Changing an antibody Fv against a phenylalanine--tRNA ligase domain

The target was the FDX-ACB domain of the phenylalanine--tRNA ligase beta subunit from Mycobacterium bovis.

Target sequence: SPYPAVFQDVSLVVAADIPAQAVADAVRAGAGDLLEDIALFDVFTGPQIGEHRKSLTFALRFRAPDRTLTEDDASAARDAAVQSAAERVGAVLR

Starting Fv, numbered sequentially along each chain: VH: QVQLVQSGAEVKKPGASVKVSCKAFGYTFTDYTIHWVRQAPGQGLEWVGWISPEYGLTNYAQKFQGRVTMTRDTSISTAYMELSRLRSDDTAVYYCARGLLALGSRPIWGQGTMVTVSS VL: DIQMTQSPSSVSASVGDRVTIACRASESIINKLNWYQQRPGKAPQLLIYAASSLESGVPSRFSGSGSGTDFTLTINSLQPEDFATYYCQQLYDYPLTFGGGTKLEIK

Modelled complex:
Amino acid sequence: SPYPAVFQDVSLVVAADIPAQAVADAVRAGAGDLLEDIALFDVFTGPQIGEHRKSLTFALRFRAPDRTLTEDDASAARDAAVQSAAERVGAVLR
Amino acid sequence: QVQLVQSGAEVKKPGASVKVSCKAFGYTFTDYTIHWVRQAPGQGLEWVGWISPEYGLTNYAQKFQGRVTMTRDTSISTAYMELSRLRSDDTAVYYCARGLLALGSRPIWGQGTMVTVSS
Amino acid sequence: DIQMTQSPSSVSASVGDRVTIACRASESIINKLNWYQQRPGKAPQLLIYAASSLESGVPSRFSGSGSGTDFTLTINSLQPEDFATYYCQQLYDYPLTFGGGTKLEIK
């Protein structure tokens, strides 16, 4: 695609025993076709996250094949991804 | 049409166990967590926990840890909640629900299952 | 755990009245709050999500407001079918917690 990408990060808290791939799959399912790539780049544990929980931070790259995305388009896709993660694996946005 | 249908009322003695079922219709069962919430007669709502049907992963409220087991059978789109070592204060209507954590997503509730624990 | 304190626990009002129900969170939940109506013998039904957004099909006489820790459900021009119990629920963090409920009785 010749159109520019839009990048956003999202941090999700999940139970420690939920695989990072399960969270990534839920994010991809919710974000839909505009999500070109997803990468986990930070995993955090500690008292501030809570016992038996972890924070996963994903970098999201959005691109349309046929137009330039607005920031509103990307934010809507990111919000749908967060909703999917909440619904599928019980993630909370932090 | 999206729907959750639960098993029928149960009467149990203290010390017994109960297993309530929740069958999903009209959507892809594995795409959504199933939450369980109970309501004692004349009382408010209390979250018990959830299960991810895709992965079989669970998250239980601390109060129920050690007494509750949530499972599912994806071949029949059914979630289960089993509560063991029942006491009289476990008497409640038990609901299954989808969508309790996602903003902007309409929650779907089962009809509720009355569990009565009496000696 | 995030404690949700709801007041009043019950209210009697007449058809046509304006009723206000309060819900307070023990820590900020931003706008992660739902309001439910529960009729006797039925499962709860969503009225308001994200503190102030009206769910599809819910009459416009219902409204929600607030953010952070203090939230309000308002029913303008009370109707006979509004006889029910109302609950707030936070969805900011686990365990998910509900207010104690407000029983609305029609005089």
């Amino acid at each position: 695609s010749p159109y520019p990408a839009v990048f956003q990060d999202v941090s999700l808290v999940v139970a420690a025993d939920i695989p990072a791939q399960a969270v990534a799959d839920a994010v991809r399912a919710g974000a839909g076709d505009l999500l070109e790539d997803i990468a986990l780049f930070d995993v955090f544990t500690g008292p501030q996250i809570g016992e038996h929980r972890k924070s996963l931070t994903f970098a999201l790259r959005f691109r349309a094949p046929d137009r330039t995305l607005t920031e509103d388009d990307a934010s809507a896709a990111r919000d749908a991804a967060v909703q999917s993660a909440a619904e599928r694996v019980g993630a909370v946005l932090r | 049409q999206v729907q959750l249908v639960q098993s029928g009322a149960e009467v149990k003695k203290p010390g017994a166990s109960v297993k309530v079922s929740c069958k999903a219709f009209g959507y892809t069962f594995t795409d959504y967590t199933i939450h369980w919430v109970r309501q004692a007669p004349g009382q408010g709502l209390e979250w018990v926990g959830w299960i991810s049907p895709e992965y079989g992963l669970t998250n239980y409220a601390q109060k129920f840890q050690g007494r509750v087991t949530m499972t599912r059978d994806t071949s029949i789109s059914t979630a289960y909640m089993e509560l063991s070592r029942l006491r009289s204060d476990d008497t409640a209507v038990y609901y299954c629900a989808r969508g309790l954590l996602a903003l902007g997503s309409r929650p779907i509730w089962g009809q509720g299952t009355m569990v009565t624990v009496s000696s | 755990d995030i404690q949700m304190t709801q007041s009043p626990s019950s209210v009697s009002a007449s058809v046509g009245d304006r009723v206000t129900i309060a819900c307070r969170a023990s820590e900020s939940i931003i706008n992660k709050l739902n309001w439910y109506q529960q009729r006797p013998g039925k499962a709860p039904q969503l009225l308001i999500y994200a503190a102030s957004s009206l769910e599809s099909g819910v009459p416009s006489r219902f409204s929600g407001s607030g953010s952070g820790t203090d939230f309000t459900l308002t029913i303008n021009s009370l109707q006979p079918e509004d006889f029910a119990t109302y609950y707030c629920q936070q969805l900011y963090d686990y365990p998910l917690t509900f207010g104690g409920g407000t029983k609305l009785e029609i005089k």

All structures and outcomes here were computed, and no binding measurement backs them.

The first mutant carried VH Y32R, replacing a CDR-H1 tyrosine that lay against target Glu87. It ranked worse than the starting design and could not be placed on the target with confidence. An arginine beside a glutamate looks attractive, but the flat ring may have offered a fit that a flexible, charged chain could not.

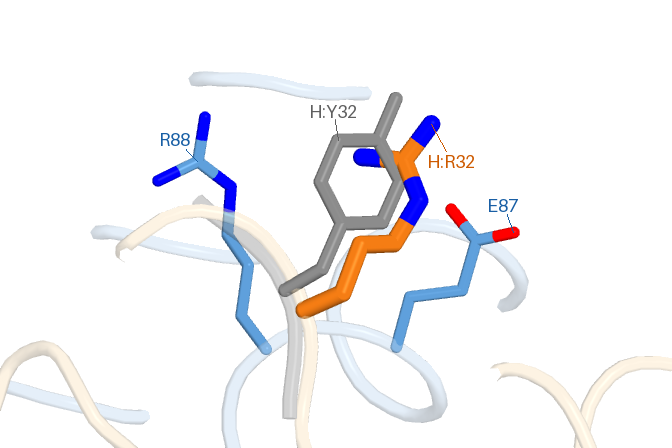
VH Y32R near target Glu87 and Arg88, with the old side chain gray, the new one orange and target residues blue. In every panel, a dashed line is a polar contact in that particular model; the discussion ignores those that don't recur across predictions.

VH A102G removed a CDR-H3 methyl group that rested on Gln83 and Glu87 of a target helix. This mutant ranked far worse than the start. No reliable binding mode emerged, perhaps because glycine both left a gap and loosened the loop.

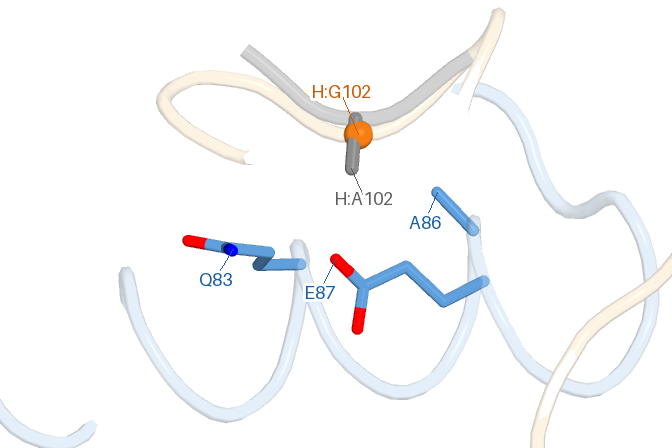
VH A102G with target Gln83, Ala86 and Glu87.

The next mutant combined VH L100G, VH L101V and VL Y92R. VH Leu100 had no consistent target contact, VH Leu101 covered target Ala86, Gly90 and Val92, and VL Tyr92 leaned on target Arg94. Together the changes ranked far worse than the start, and the modelled complex was uncertain. Trimming neighbouring leucines could have undermined CDR-H3, but the blame could not be assigned to any one change.

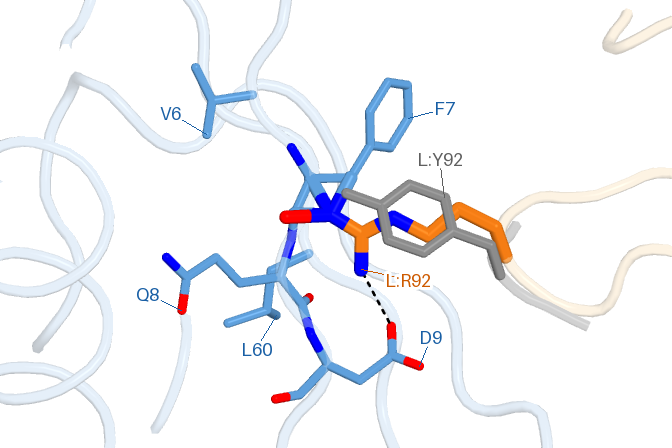
VL Y92R, with the old binder overlaid on the new pose, near target Val6, Phe7, Gln8, Asp9 and Leu60.

VH T33L altered a CDR-H1 threonine that touched target Glu87, Arg88 and Val89 and hydrogen-bonded to the Glu87 backbone through both its own backbone and its hydroxyl. The mutant ranked far better and became the best design so far. Leucine kept the bond between backbones and sat against target Arg88 and Val89. The hydroxyl's bond disappeared, as did a hydrogen bond from VH Ser52 to the target Arg88 backbone and the packing of VL Tyr94 against target Gly90. A larger nonpolar side chain beside the valine and the arginine's hydrocarbon stem probably outweighed those losses.

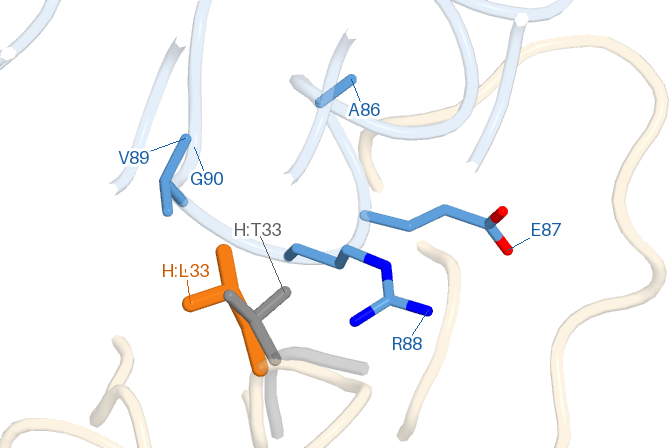
VH T33L with target residues Ala86 through Gly90.

On that background, VH L101T put a small polar residue where leucine had covered target Ala86, Gly90 and Val92. It probably ranked worse and was not kept. The threonine hydrogen-bonded to the target Ala86 backbone, while VH Ser52 and VH Glu54 gained polar contacts with target Arg88. However, hydrogen bonds from VH Ser105 to target Glu87 and from VL Tyr94 to target Gly90 were lost. The new polar contacts may not have repaid the loss of leucine's nonpolar cover.

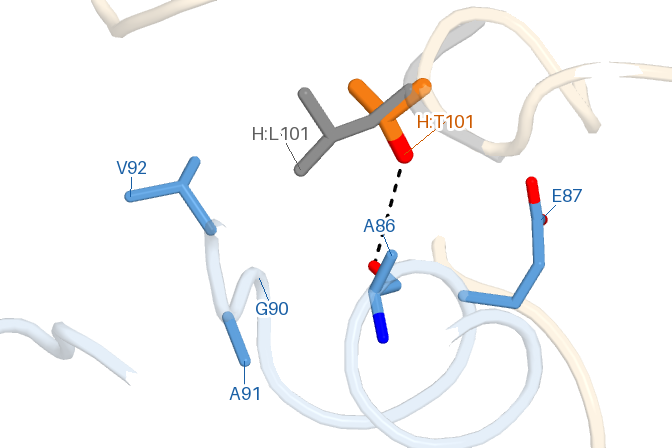
VH L101T with target Ala86, Glu87, Gly90, Ala91 and Val92.

VH Y32N, L33T and L103T came together. VH Tyr32 had lain against target Glu87, VH Leu33 had held the stretch from Glu87 to Val89, and VH Leu103 had only grazed target Gln83. The result ranked far worse than the best design so far, with no dependable placement. Undoing the helpful leucine at VH 33 likely contributed, although the other changes also traded bulk for polarity.

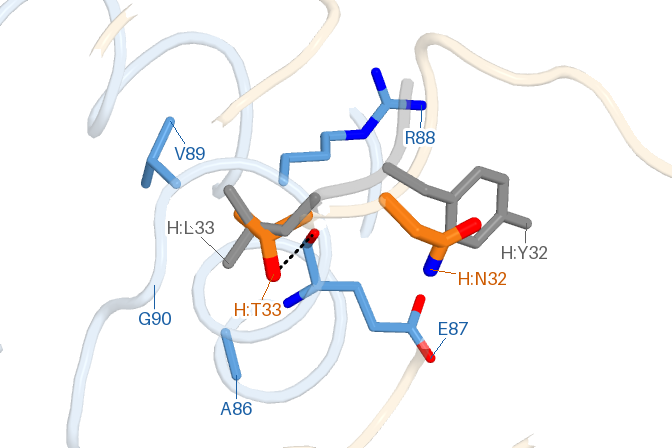
VH L33T and Y32N with target residues Ala86 through Gly90.

VH L33I exchanged the leucine against target Arg88 and Val89 for its isomer. The ranking was essentially unchanged, so leucine stayed. Isoleucine preserved those contacts and the backbone bond, and also pressed on target Glu87. Elsewhere VH Ser105 met target Gln83, but VH Leu101 left target Ala86, and VL Tyr92 and Asp93 let go of target Arg94. Since isoleucine branches as threonine does, leucine's advantage over threonine seemed to come from nonpolar bulk more than exact shape.

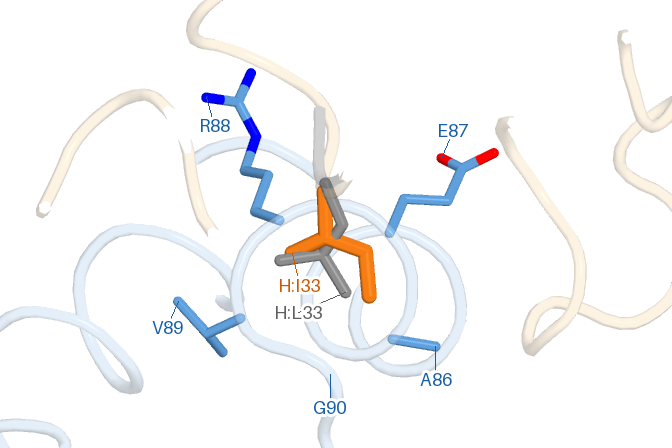
VH L33I with target residues Ala86 through Gly90.

Another mutant joined VH L33H, VH A102E and VL Y92E. The leucine had contacted target Glu87 through Val89, the alanine target Gln83 and Glu87, and the tyrosine target Arg94. It ranked far worse, and its position on the target was unresolved. A glutamate at VH 102 might have crowded and repelled target Glu87, and histidine might have been too polar for VH 33, but neither effect was isolated.

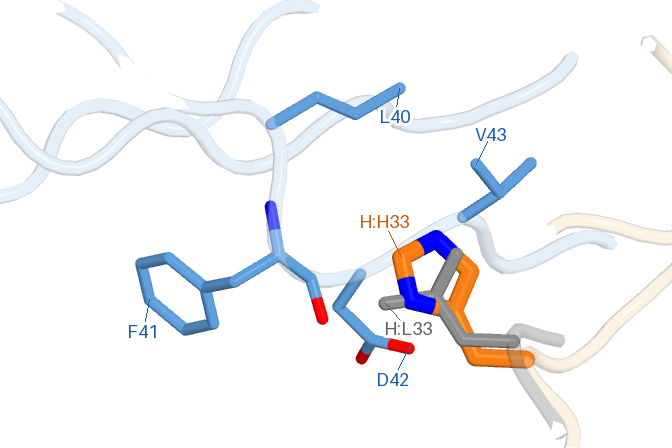
VH L33H, with the old binder overlaid on the new pose, near target Leu40, Phe41, Asp42 and Val43.

VH S52Y was then combined with VL S53N and VL Y92R. VH Ser52 had brushed target Arg88, VL Ser53 had no regular partner, and VL Tyr92 had rested on target Arg94. This mutant ranked better, and all three changes were carried forward. VH Tyr52 reached target Ile18 and Val89, VL Arg92 hydrogen-bonded to the backbone of target Leu93, and VL Asn53 still made no lasting contact. VH Tyr32 gained packing and a hydrogen bond with target Arg88, and VH Tyr55 shifted from target Ala22 to Pro19, while VH Asp31 and Trp50 lost some packing. An aromatic ring bridging hydrophobic residues was a plausible source of the gain, though the credit belonged to the set. VL Y92R had also appeared in a far worse mutant, which showed how little a combination reveals about one member.

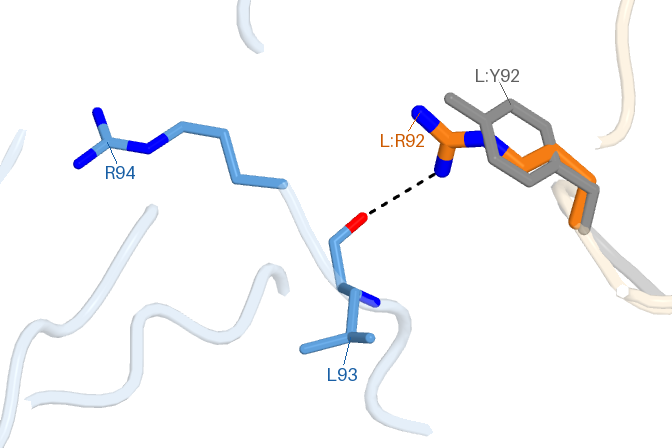
VL Y92R with target Leu93 and Arg94.

VH L33R introduced a positive charge where leucine met target Arg88 and Val89. Against the new best design so far, it ranked far worse. The model gave no trustworthy arrangement, consistent with a site that preferred nonpolar side chains and already had a positive charge nearby.

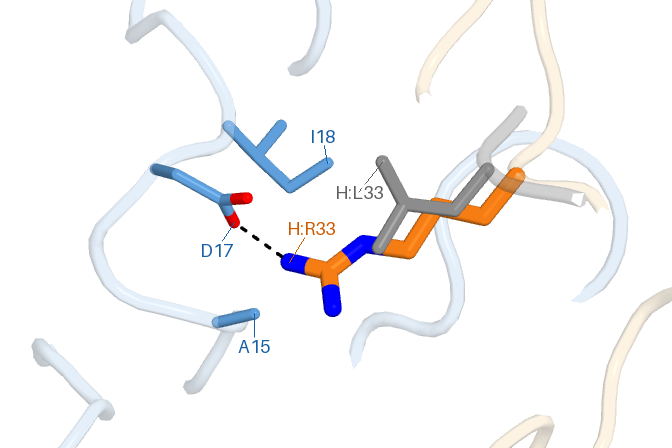
VH L33R, with the old binder overlaid on the new pose, near target Ala15, Asp17 and Ile18.

VH L57I changed a CDR-H2 leucine lying on Asp17 and Ile18 of a target loop. It ranked about level and was not adopted. Isoleucine made the same contacts, although VH Leu101 slipped off target Val92. Either aliphatic shape apparently served here.

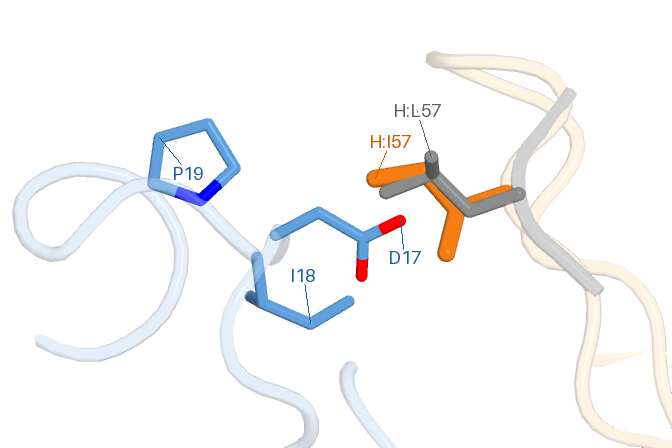
VH L57I with target Asp17, Ile18 and Pro19.

VH G99M, L101V and G104K all fell in CDR-H3. VH Gly99 and Gly104 had made glancing contact with target Glu87 and Gln83 respectively, while VH Leu101 had covered target Ala86, Gly90 and Val92. The mutant ranked far worse and lacked a convincing docked structure. Long side chains may not have fitted where the glycines were, and valine may have had too little reach. Both mutants containing VH L101V fared badly, but it was never tested alone.

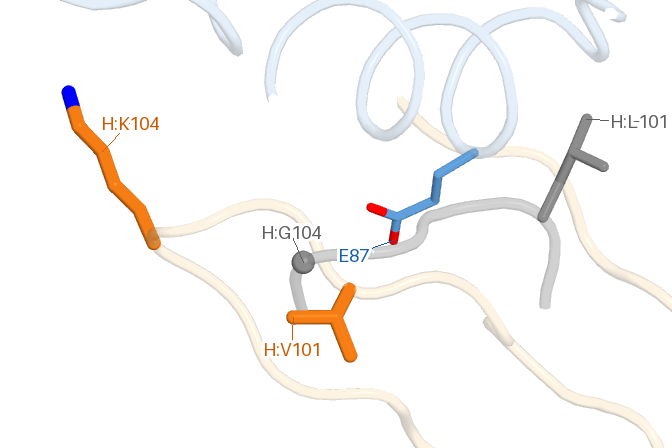
VH L101V and G104K, with the old binder overlaid on the new pose, near target Glu87.

VH L57N placed an amide where leucine touched target Asp17 and Ile18. It ranked worse, so leucine remained. Asparagine hydrogen-bonded to both the side chain and backbone of target Asp17 but no longer touched Ile18. Other contacts appeared, including a salt bridge from VH Arg98 to target Glu87, while VH Ala102 and Ser105 lost their hold on that glutamate. Given that isoleucine was tolerated, covering target Ile18 probably mattered more than hydrogen bonds that had to compete with water.

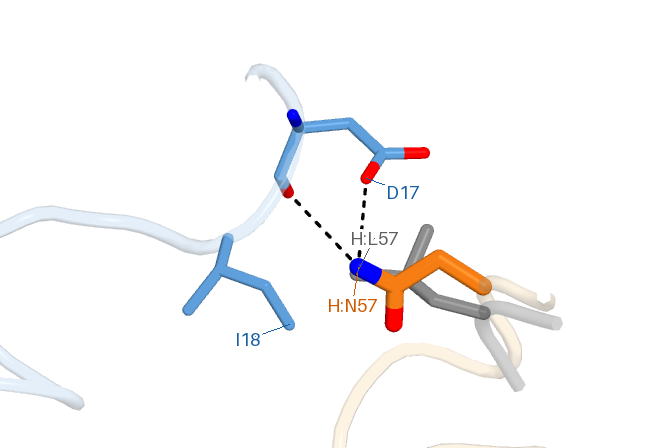
VH L57N with target Asp17 and Ile18.

VL K32Y replaced a CDR-L1 lysine that just reached target Leu93. The mutant ranked slightly better and was kept. Tyrosine itself only skimmed target Gln83 and Leu93, but the backbone of VH Leu103 gained a hydrogen bond to target Gln83. The ring's own contacts explained little, though it may have helped position CDR-H3.

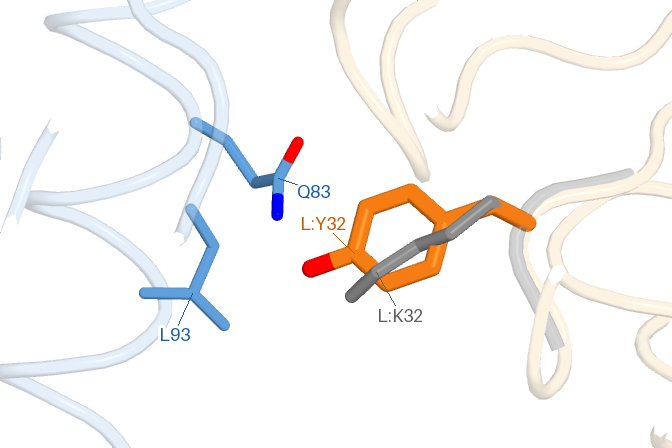
VL K32Y with target Gln83 and Leu93.

That mutant was the best design overall. It carried VH T33L and S52Y with VL K32Y, S53N and Y92R, ranked far better than the start, and had a confidently predicted interface.

Final Fv: VH: QVQLVQSGAEVKKPGASVKVSCKAFGYTFTDYLIHWVRQAPGQGLEWVGWIYPEYGLTNYAQKFQGRVTMTRDTSISTAYMELSRLRSDDTAVYYCARGLLALGSRPIWGQGTMVTVSS VL: DIQMTQSPSSVSASVGDRVTIACRASESIINYLNWYQQRPGKAPQLLIYAASNLESGVPSRFSGSGSGTDFTLTINSLQPEDFATYYCQQLRDYPLTFGGGTKLEIK

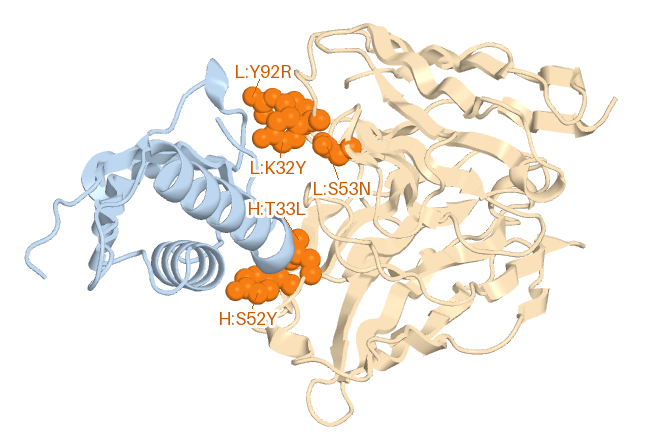
The whole final complex, with the target pale blue, the binder pale orange and side chains that differ from the start as orange spheres.

The predictions favored a binder centred on the target helix from Gln83 to Val89. VH 33 gave the clearest lesson: leucine or isoleucine against target Arg88 and Val89, with its backbone bonded to Glu87. Around it, VH Tyr32 lay across target Glu87 and Arg88, which formed salt bridges with VH Arg98 and VH Asp31 respectively. In CDR-H3, the predictions favored alanine at VH 102 against target Gln83 and Glu87 and, less certainly, leucine at VH 101 over target Ala86 and Gly90.

Beside the helix, they favored an aliphatic residue at VH 57 to cover target Ile18, and slightly preferred tyrosine to lysine at VL 32. VH Tyr52 and VL Arg92 were supported only as part of a set with VL Asn53. VL Asp93 and Tyr94 completed the modelled interface at target Arg53, Gly90 and Val92. The choices to avoid were arginine at VH 32 or 33, glycine at VH 102, small polar residues at VH 33, 57 and probably 101, and the tested combinations that reworked CDR-H3. For predicted binding, well-placed nonpolar surface generally seemed to count for more than added hydrogen bonds.